User: The target is the R-phycoerythrin beta subunit (cpeB) of Prochlorococcus marinus subsp. pastoris: MTVSKSNQILSNDRDLENISNKNIEDIKEFINTANSRLDAIDSITNNSHAIAADAVTAMICENQDSVNTKISLDTTNKMSVCLRDGEIILRIVSYLLISDDESVLSKNCLKDLKNTYLALGVPLKNAIRVFELMRDATISDLKSTVNSMKGEKEFLSDLISNTEFQFERIINLLR

The binder starts as this nanobody: QLQLVESGGGLVQPGGSLRLSCEASGFTFSSYTMGWYRQAPGKQRELVAFISYGGSTNYADSVKGRFTISRDNAKNTVYLQMNSLRPEDTAIYYCATYTWEGYTLFDYWGKGTPVTVSS

Here is the predicted structure of the unmutated complex.
Amino acid sequence: MTVSKSNQILSNDRDLENISNKNIEDIKEFINTANSRLDAIDSITNNSHAIAADAVTAMICENQDSVNTKISLDTTNKMSVCLRDGEIILRIVSYLLISDDESVLSKNCLKDLKNTYLALGVPLKNAIRVFELMRDATISDLKSTVNSMKGEKEFLSDLISNTEFQFERIINLLR
Amino acid sequence: QLQLVESGGGLVQPGGSLRLSCEASGFTFSSYTMGWYRQAPGKQRELVAFISYGGSTNYADSVKGRFTISRDNAKNTVYLQMNSLRPEDTAIYYCATYTWEGYTLFDYWGKGTPVTVSS
Repeated sequence: MTVSKSNQILSNDRDLENISNKNIEDIKEFINTANSRLDAIDSITNNSHAIAADAVTAMICENQDSVNTKISLDTTNKMSVCLRDGEIILRIVSYLLISDDESVLSKNCLKDLKNTYLALGVPLKNAIRVFELMRDATISDLKSTVNSMKGEKEFLSDLISNTEFQFERIINLLR
Repeated sequence: QLQLVESGGGLVQPGGSLRLSCEASGFTFSSYTMGWYRQAPGKQRELVAFISYGGSTNYADSVKGRFTISRDNAKNTVYLQMNSLRPEDTAIYYCATYTWEGYTLFDYWGKGTPVTVSS
């Protein structure tokens, strides 16, 4: 909630009764929209395991031989690292969507992510693909959450664009 | 208990169409990647199509341009629209998903729905 809208409503005191009723309803709608945006972002964290797990699963399935449908234990062991990291990344994305404090990208273990994956034998191409699929699943989760809400939903477009931006920054750490 | 229930199979003439459905129940958003496989008598089970929660799709070369996979995440349901059906599409069609329990990947399969394409 911005201070300027609240102050603007309170400073328009030309007719106390009419201004009071209209300004109260405008404030209620603004707060409800801001709460709805925060609830949508919080869904990412609440669903982080499911989003990361789906992205890893989808990447594994994309690389599957169409005739031999068995998935090797070596593949699942290597890519389970991306599942763990994916949950952490989704919490970082949620934080960035709220605060846009990009210092979190330089102050935590993400700065060494590329070298860590190289050392563990995780193919960087596959890790990049997992993070792309996480971005897509996160956007689907945001759409599903917001579409179930009542009230104004115009924040969804900006939220999607910001999600794409934050994932691109994280994916660039692997490039 | 995770359950996958296929429906929509049947007998159809060559060039015809069918729409398969797979409804998932018994899990709470732990896996959203869903797929269709098929197995003809005496043959290995093969991939037909997958769709992720985010809508990323993958198709076997043999069905590209004829089959379309889609999903309704609110209903935990995935669909396979099969057009321009051929006798070689005759198979039992299975819905499948993979679920992580911790860091172990498990596969889950439906019982299958038979599709017969013949004159």

Where does it sit?

Model: It covers target helices around D54, C61, L83 and A137, plus the loop from Q64 to I71. Numbering is sequential along each chain, not by antibody convention. All structures and binding effects here are computed, not measured.

User: In the binder's CDR2, F50 rests on target C61, while Y53 touches target A137 and S140 and hydrogen-bonds to D54 through its backbone. Is F50→M/Y53→T predicted to strengthen or weaken binding?

Model: To weaken it greatly. The mutant has no reliable pose to interpret. Losing two aromatic rings may remove too much packing, but neither edit can be blamed alone.

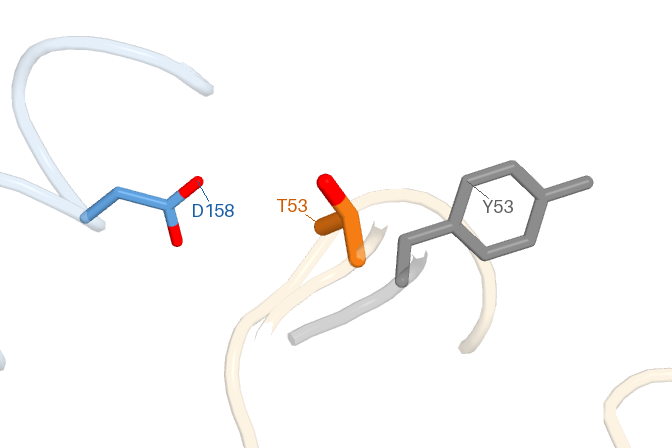
Y53→T near target D158, with the old binder overlaid on the new pose: old side chain gray, new orange, target blue. Here and below, any dashes link polar atoms that lie close in one sampled model; some don't hold up in repeat predictions, and the text doesn't count them.

User: Y98 in CDR3 lies against target C61 and I71. How would Y98→Q fare against the parent, our best design so far?

Model: Likely far worse, again without a dependable pose. Flexible, polar glutamine probably cannot replace a broad ring against these nonpolar residues.

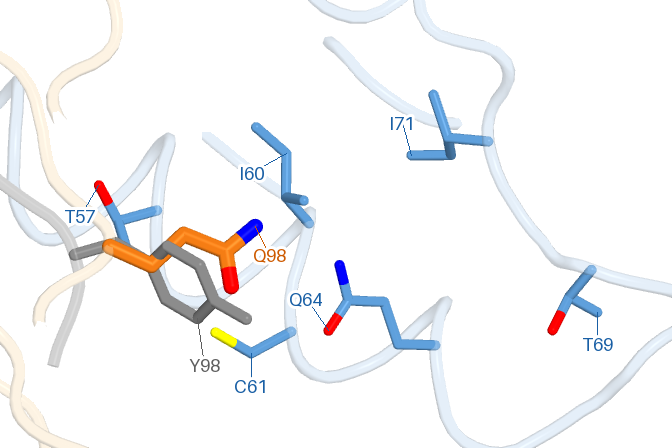
Y98→Q with target T57, I60, C61, Q64, T69 and I71.

User: F50→W enlarges the ring on target C61. True or false: mutant and parent bind about equally?

Model: False; predicted binding is worse. Tryptophan reaches target A58 and E62, but binder T33 loses target T57, and binder Y37 trades target Q64 and T69 for V67. In this setting, the larger ring seems to disturb neighbouring contacts.

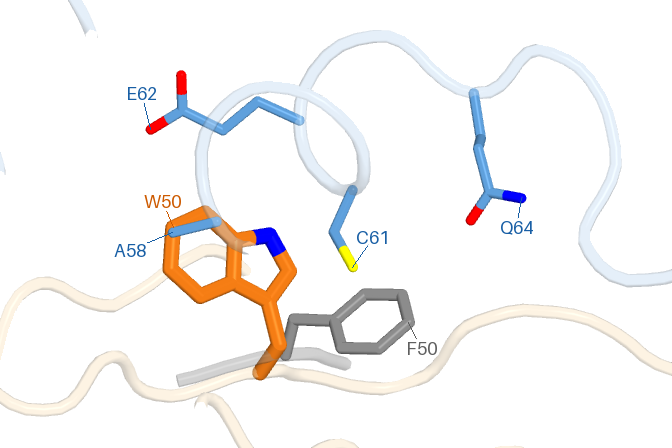
F50→W with target A58, C61, E62 and Q64.

User: Binder S52 grazes target D54 and A58, and binder Y53 covers target A137 and S140. Does S52→V/Y53→T improve binding?

Model: No, the prediction is that it probably worsens it. Threonine adds a hydrogen bond to target D54, but the ring's packing disappears, as do backbone bonds from binder T33 and L47. One new bond may not repay those losses.

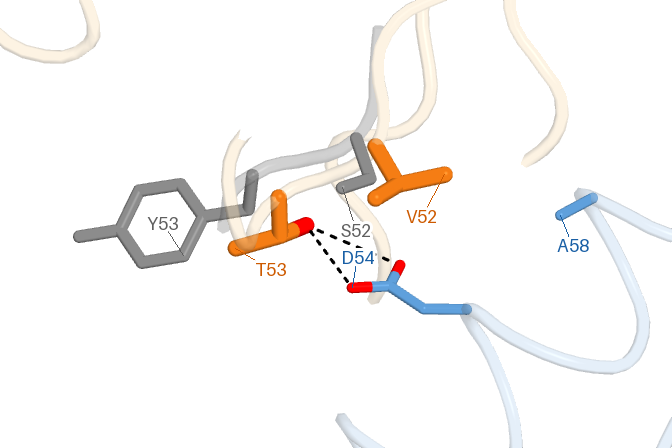
S52→V/Y53→T with target D54 and A58, the old binder overlaid on the new pose.

User: T104 in CDR3 has no lasting contact with the target. Should T104→E strengthen or weaken binding?

Model: It is predicted to strengthen it, and this mutant becomes the parent. Glutamate makes no lasting contact either, so contacts don't explain the gain.

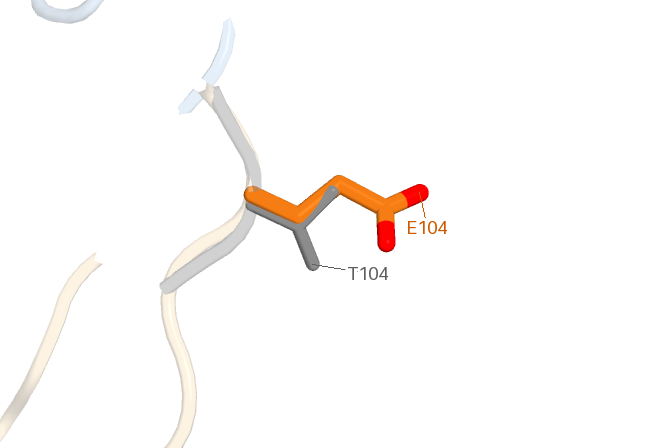
T104→E, with no target residue close enough to draw.

User: Binder Y53 now touches target D54, A137 and D141, while binder E104 and D107 hold nothing steadily. How would Y53→T/E104→T/D107→E fare?

Model: Likely worse than the parent. Binder T53 bonds to target D54 but leaves A137 and D141, and neither CDR3 edit adds a contact. Losing the ring and undoing the helpful glutamate may both contribute.

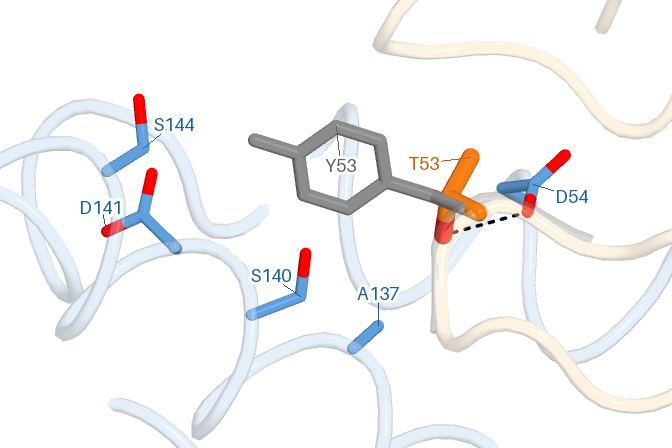
Y53→T with target D54, A137, S140, D141 and S144.

User: S52→T/Y53→T/D107→E replaces the serine grazing target D54 and A58, that same tyrosine and the unengaged aspartate. True or false: binding stays about equal?

Model: False; it is computed to be worse. Binder T52 meets target D54, T53 bonds to it, and binder E107 brushes the target loop. However, binder Y37 loses target Q64 and T69. With binder E104 retained, the missing tyrosine is a plausible cause, though not an isolated one.

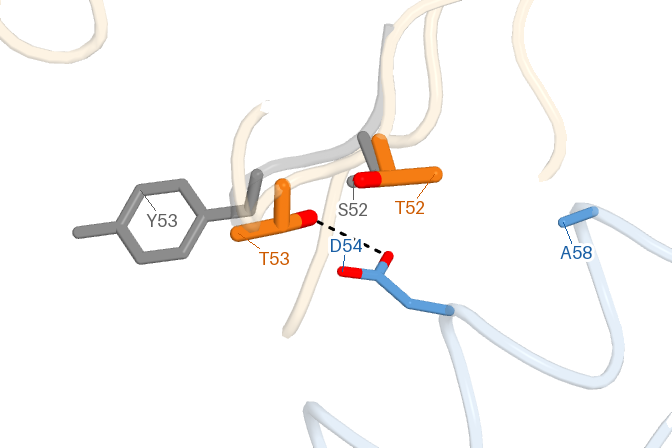
S52→T/Y53→T with target D54 and A58, the old binder overlaid on the new pose.

User: L105 in CDR3 sits against target I71 and T76. Does Y53→T/E104→T/L105→F improve binding?

Model: No, predicted binding is far worse. Phenylalanine adds target I60, but binder Y37 and L47 lose their bonds to target Q64 and S66. Its bulk may unsettle the framework, compounding the other two edits.

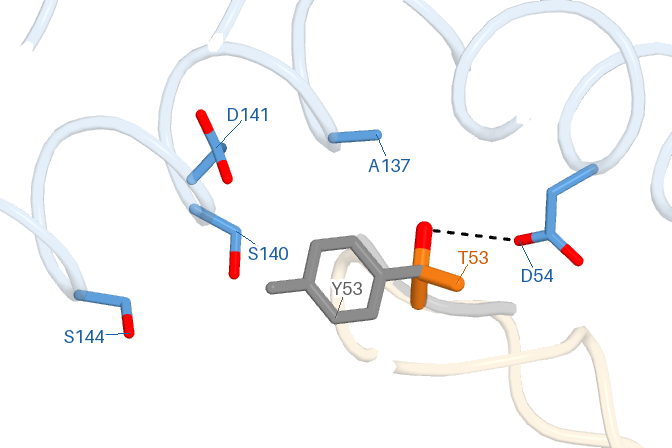
Y53→T amid target D54, A137, S140, D141 and S144.

User: S56 in CDR2 hydrogen-bonds to target E62 and R129. Is Y53→T/S56→L/E104→T expected to strengthen or weaken binding?

Model: It is expected to weaken it slightly. Leucine gives up those bonds and only skims target E62, R129 and L133, while binder F50, W100 and Y103 gain contacts. So mild a loss suggests the serine's bonds are dispensable.

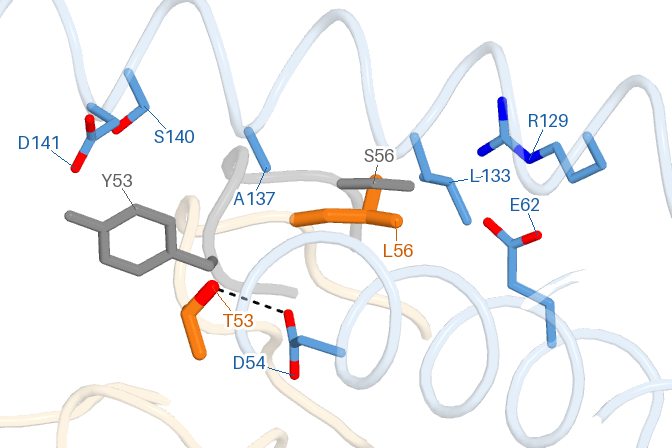
Y53→T/S56→L with target D54, E62, R129, L133, A137, S140 and D141.

User: Binder F50 touches target C61 and E62, binder S56 holds those two bonds, and binder D107 is unengaged. Were the binder to carry F50→W/S56→L/D107→E, how would it fare?

Model: Likely better than the parent, so all three edits carry forward. The pose shifts: tryptophan spans target A58, C61, E62 and L133, and leucine lies on target D136 and A137. Glutamate meets target K70 and I71, bonding to the latter's backbone. Since tryptophan alone hurts the starting design, the new pose may be what accommodates it.

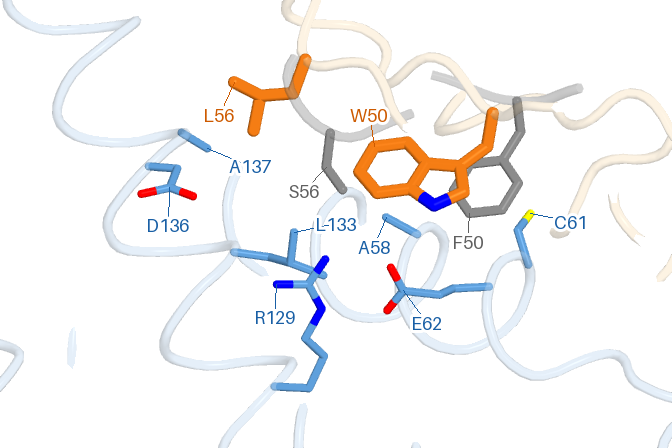
F50→W/S56→L with target A58, C61, E62, R129, L133, D136 and A137.

User: W50→F reverts the ring spanning that patch. True or false: this mutant matches the new parent?

Model: False; it is predicted to bind worse. Phenylalanine keeps target C61 and E62 but loses A58 and L133. Tryptophan's reach apparently pays here, so the preferred ring depends on the surrounding edits.

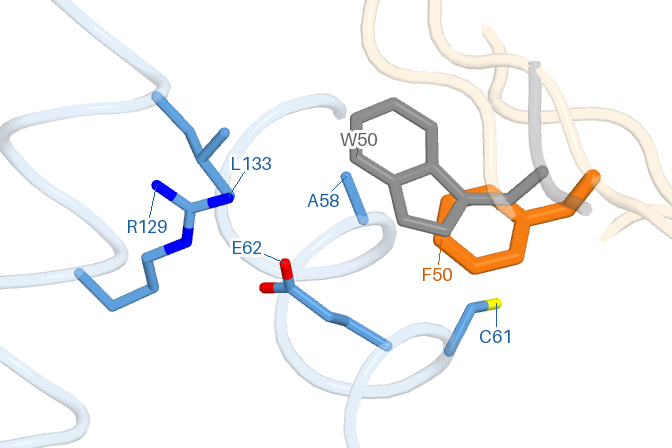
W50→F with target A58, C61, E62, R129 and L133.

User: Does W50→M, at the same patch, improve binding?

Model: No, modelled binding is far worse. Methionine retains only target A58. Being hydrophobic seems insufficient; the patch probably needs a broad, flat ring.

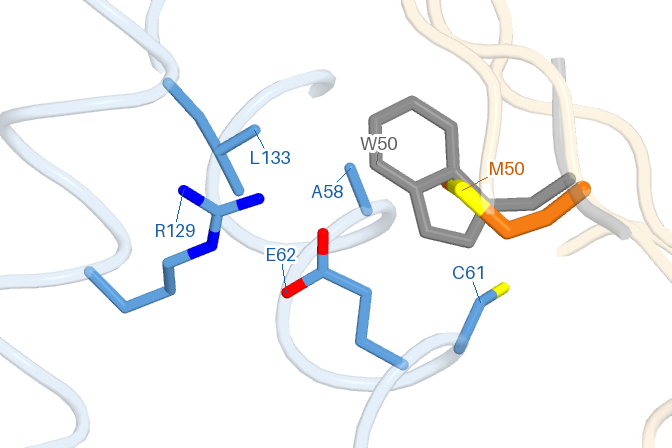
W50→M with target A58, C61, E62, R129 and L133.

User: G35 in CDR1 just reaches target C61, binder S52 grazes target D54, and T97 in CDR3 has no stable contact. Should G35→A/S52→V/T97→A strengthen or weaken binding?

Model: It is predicted to strengthen it, giving a new parent. Binder A35 settles on target C61 and binder V52 on target D54, while binder A97 stays unengaged. Binder T33 trades its backbone bond to target D54 for a bond to T57. Small nonpolar additions may fill gaps, though no single edit can take the credit.

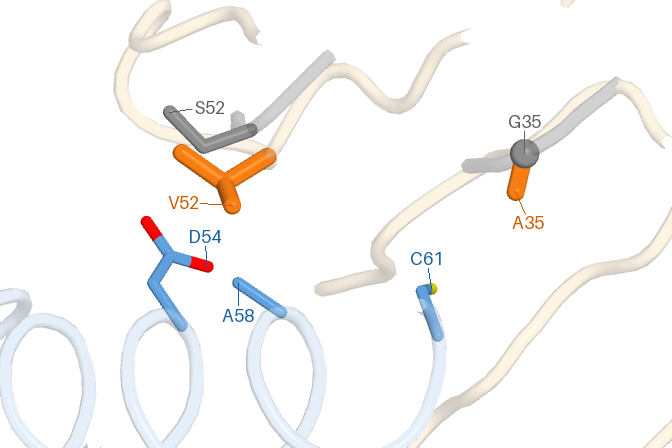
G35→A/S52→V with target D54, A58 and C61.

User: Binder W50 still spans its patch and now also hydrogen-bonds to target E62. How would W50→Y fare?

Model: Likely on par with the parent, which stays. Tyrosine loses target L133 but keeps A58, C61 and the E62 bond. An aromatic ring with a hydrogen-bond donor seems sufficient here.

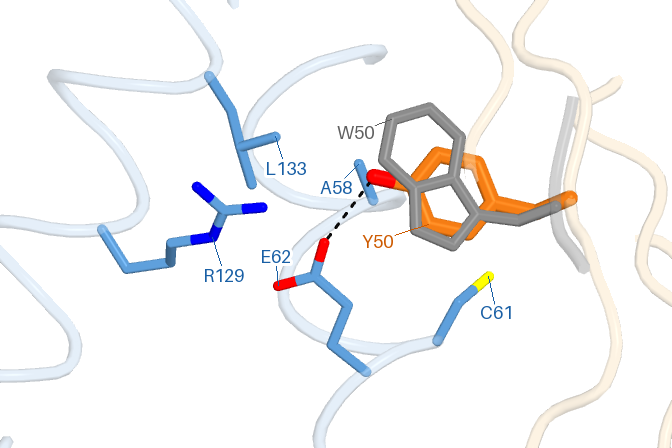
W50→Y with target A58, C61, E62, R129 and L133.

User: Which design is best overall?

Model: The one carrying G35→A/F50→W/S52→V/S56→L/T97→A/T104→E/D107→E. Its interface is confidently modelled, and it is predicted to bind far better than the start: QLQLVESGGGLVQPGGSLRLSCEASGFTFSSYTMAWYRQAPGKQRELVAWIVYGGLTNYADSVKGRFTISRDNAKNTVYLQMNSLRPEDTAIYYCAAYTWEGYELFEYWGKGTPVTVSS

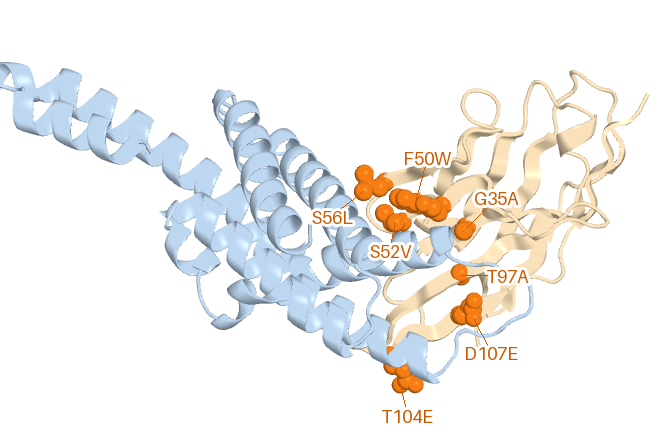
The final complex, target pale blue and binder pale orange, with side chains that differ from the start as orange spheres.

User: What does this target want from a binder?

Model: The predictions favor aromatic rings against its helices. In CDR3, Y98 covers target T57, I60, C61 and I71. Binder W100 lies among target A53, V56, M79 and L83, and binder Y103 meets target H49, R84 and E87, though neither of these two is tested by an edit. Binder position 50 suits tryptophan or tyrosine, bonded to target E62.

Around those rings, the predictions favor binder A35 and V52 for close packing, L56 against target D136 and A137, and E107 at the backbone of target I71, each supported only as part of a group. They also favor binder E104, for reasons the contacts leave open.

They disfavor methionine at binder position 50, glutamine at 98, and enlarging F50 to tryptophan without its companion edits. Every combination containing Y53→T also trails its parent, most clearly those with F50→M or L105→F, so keeping that tyrosine is the safer choice.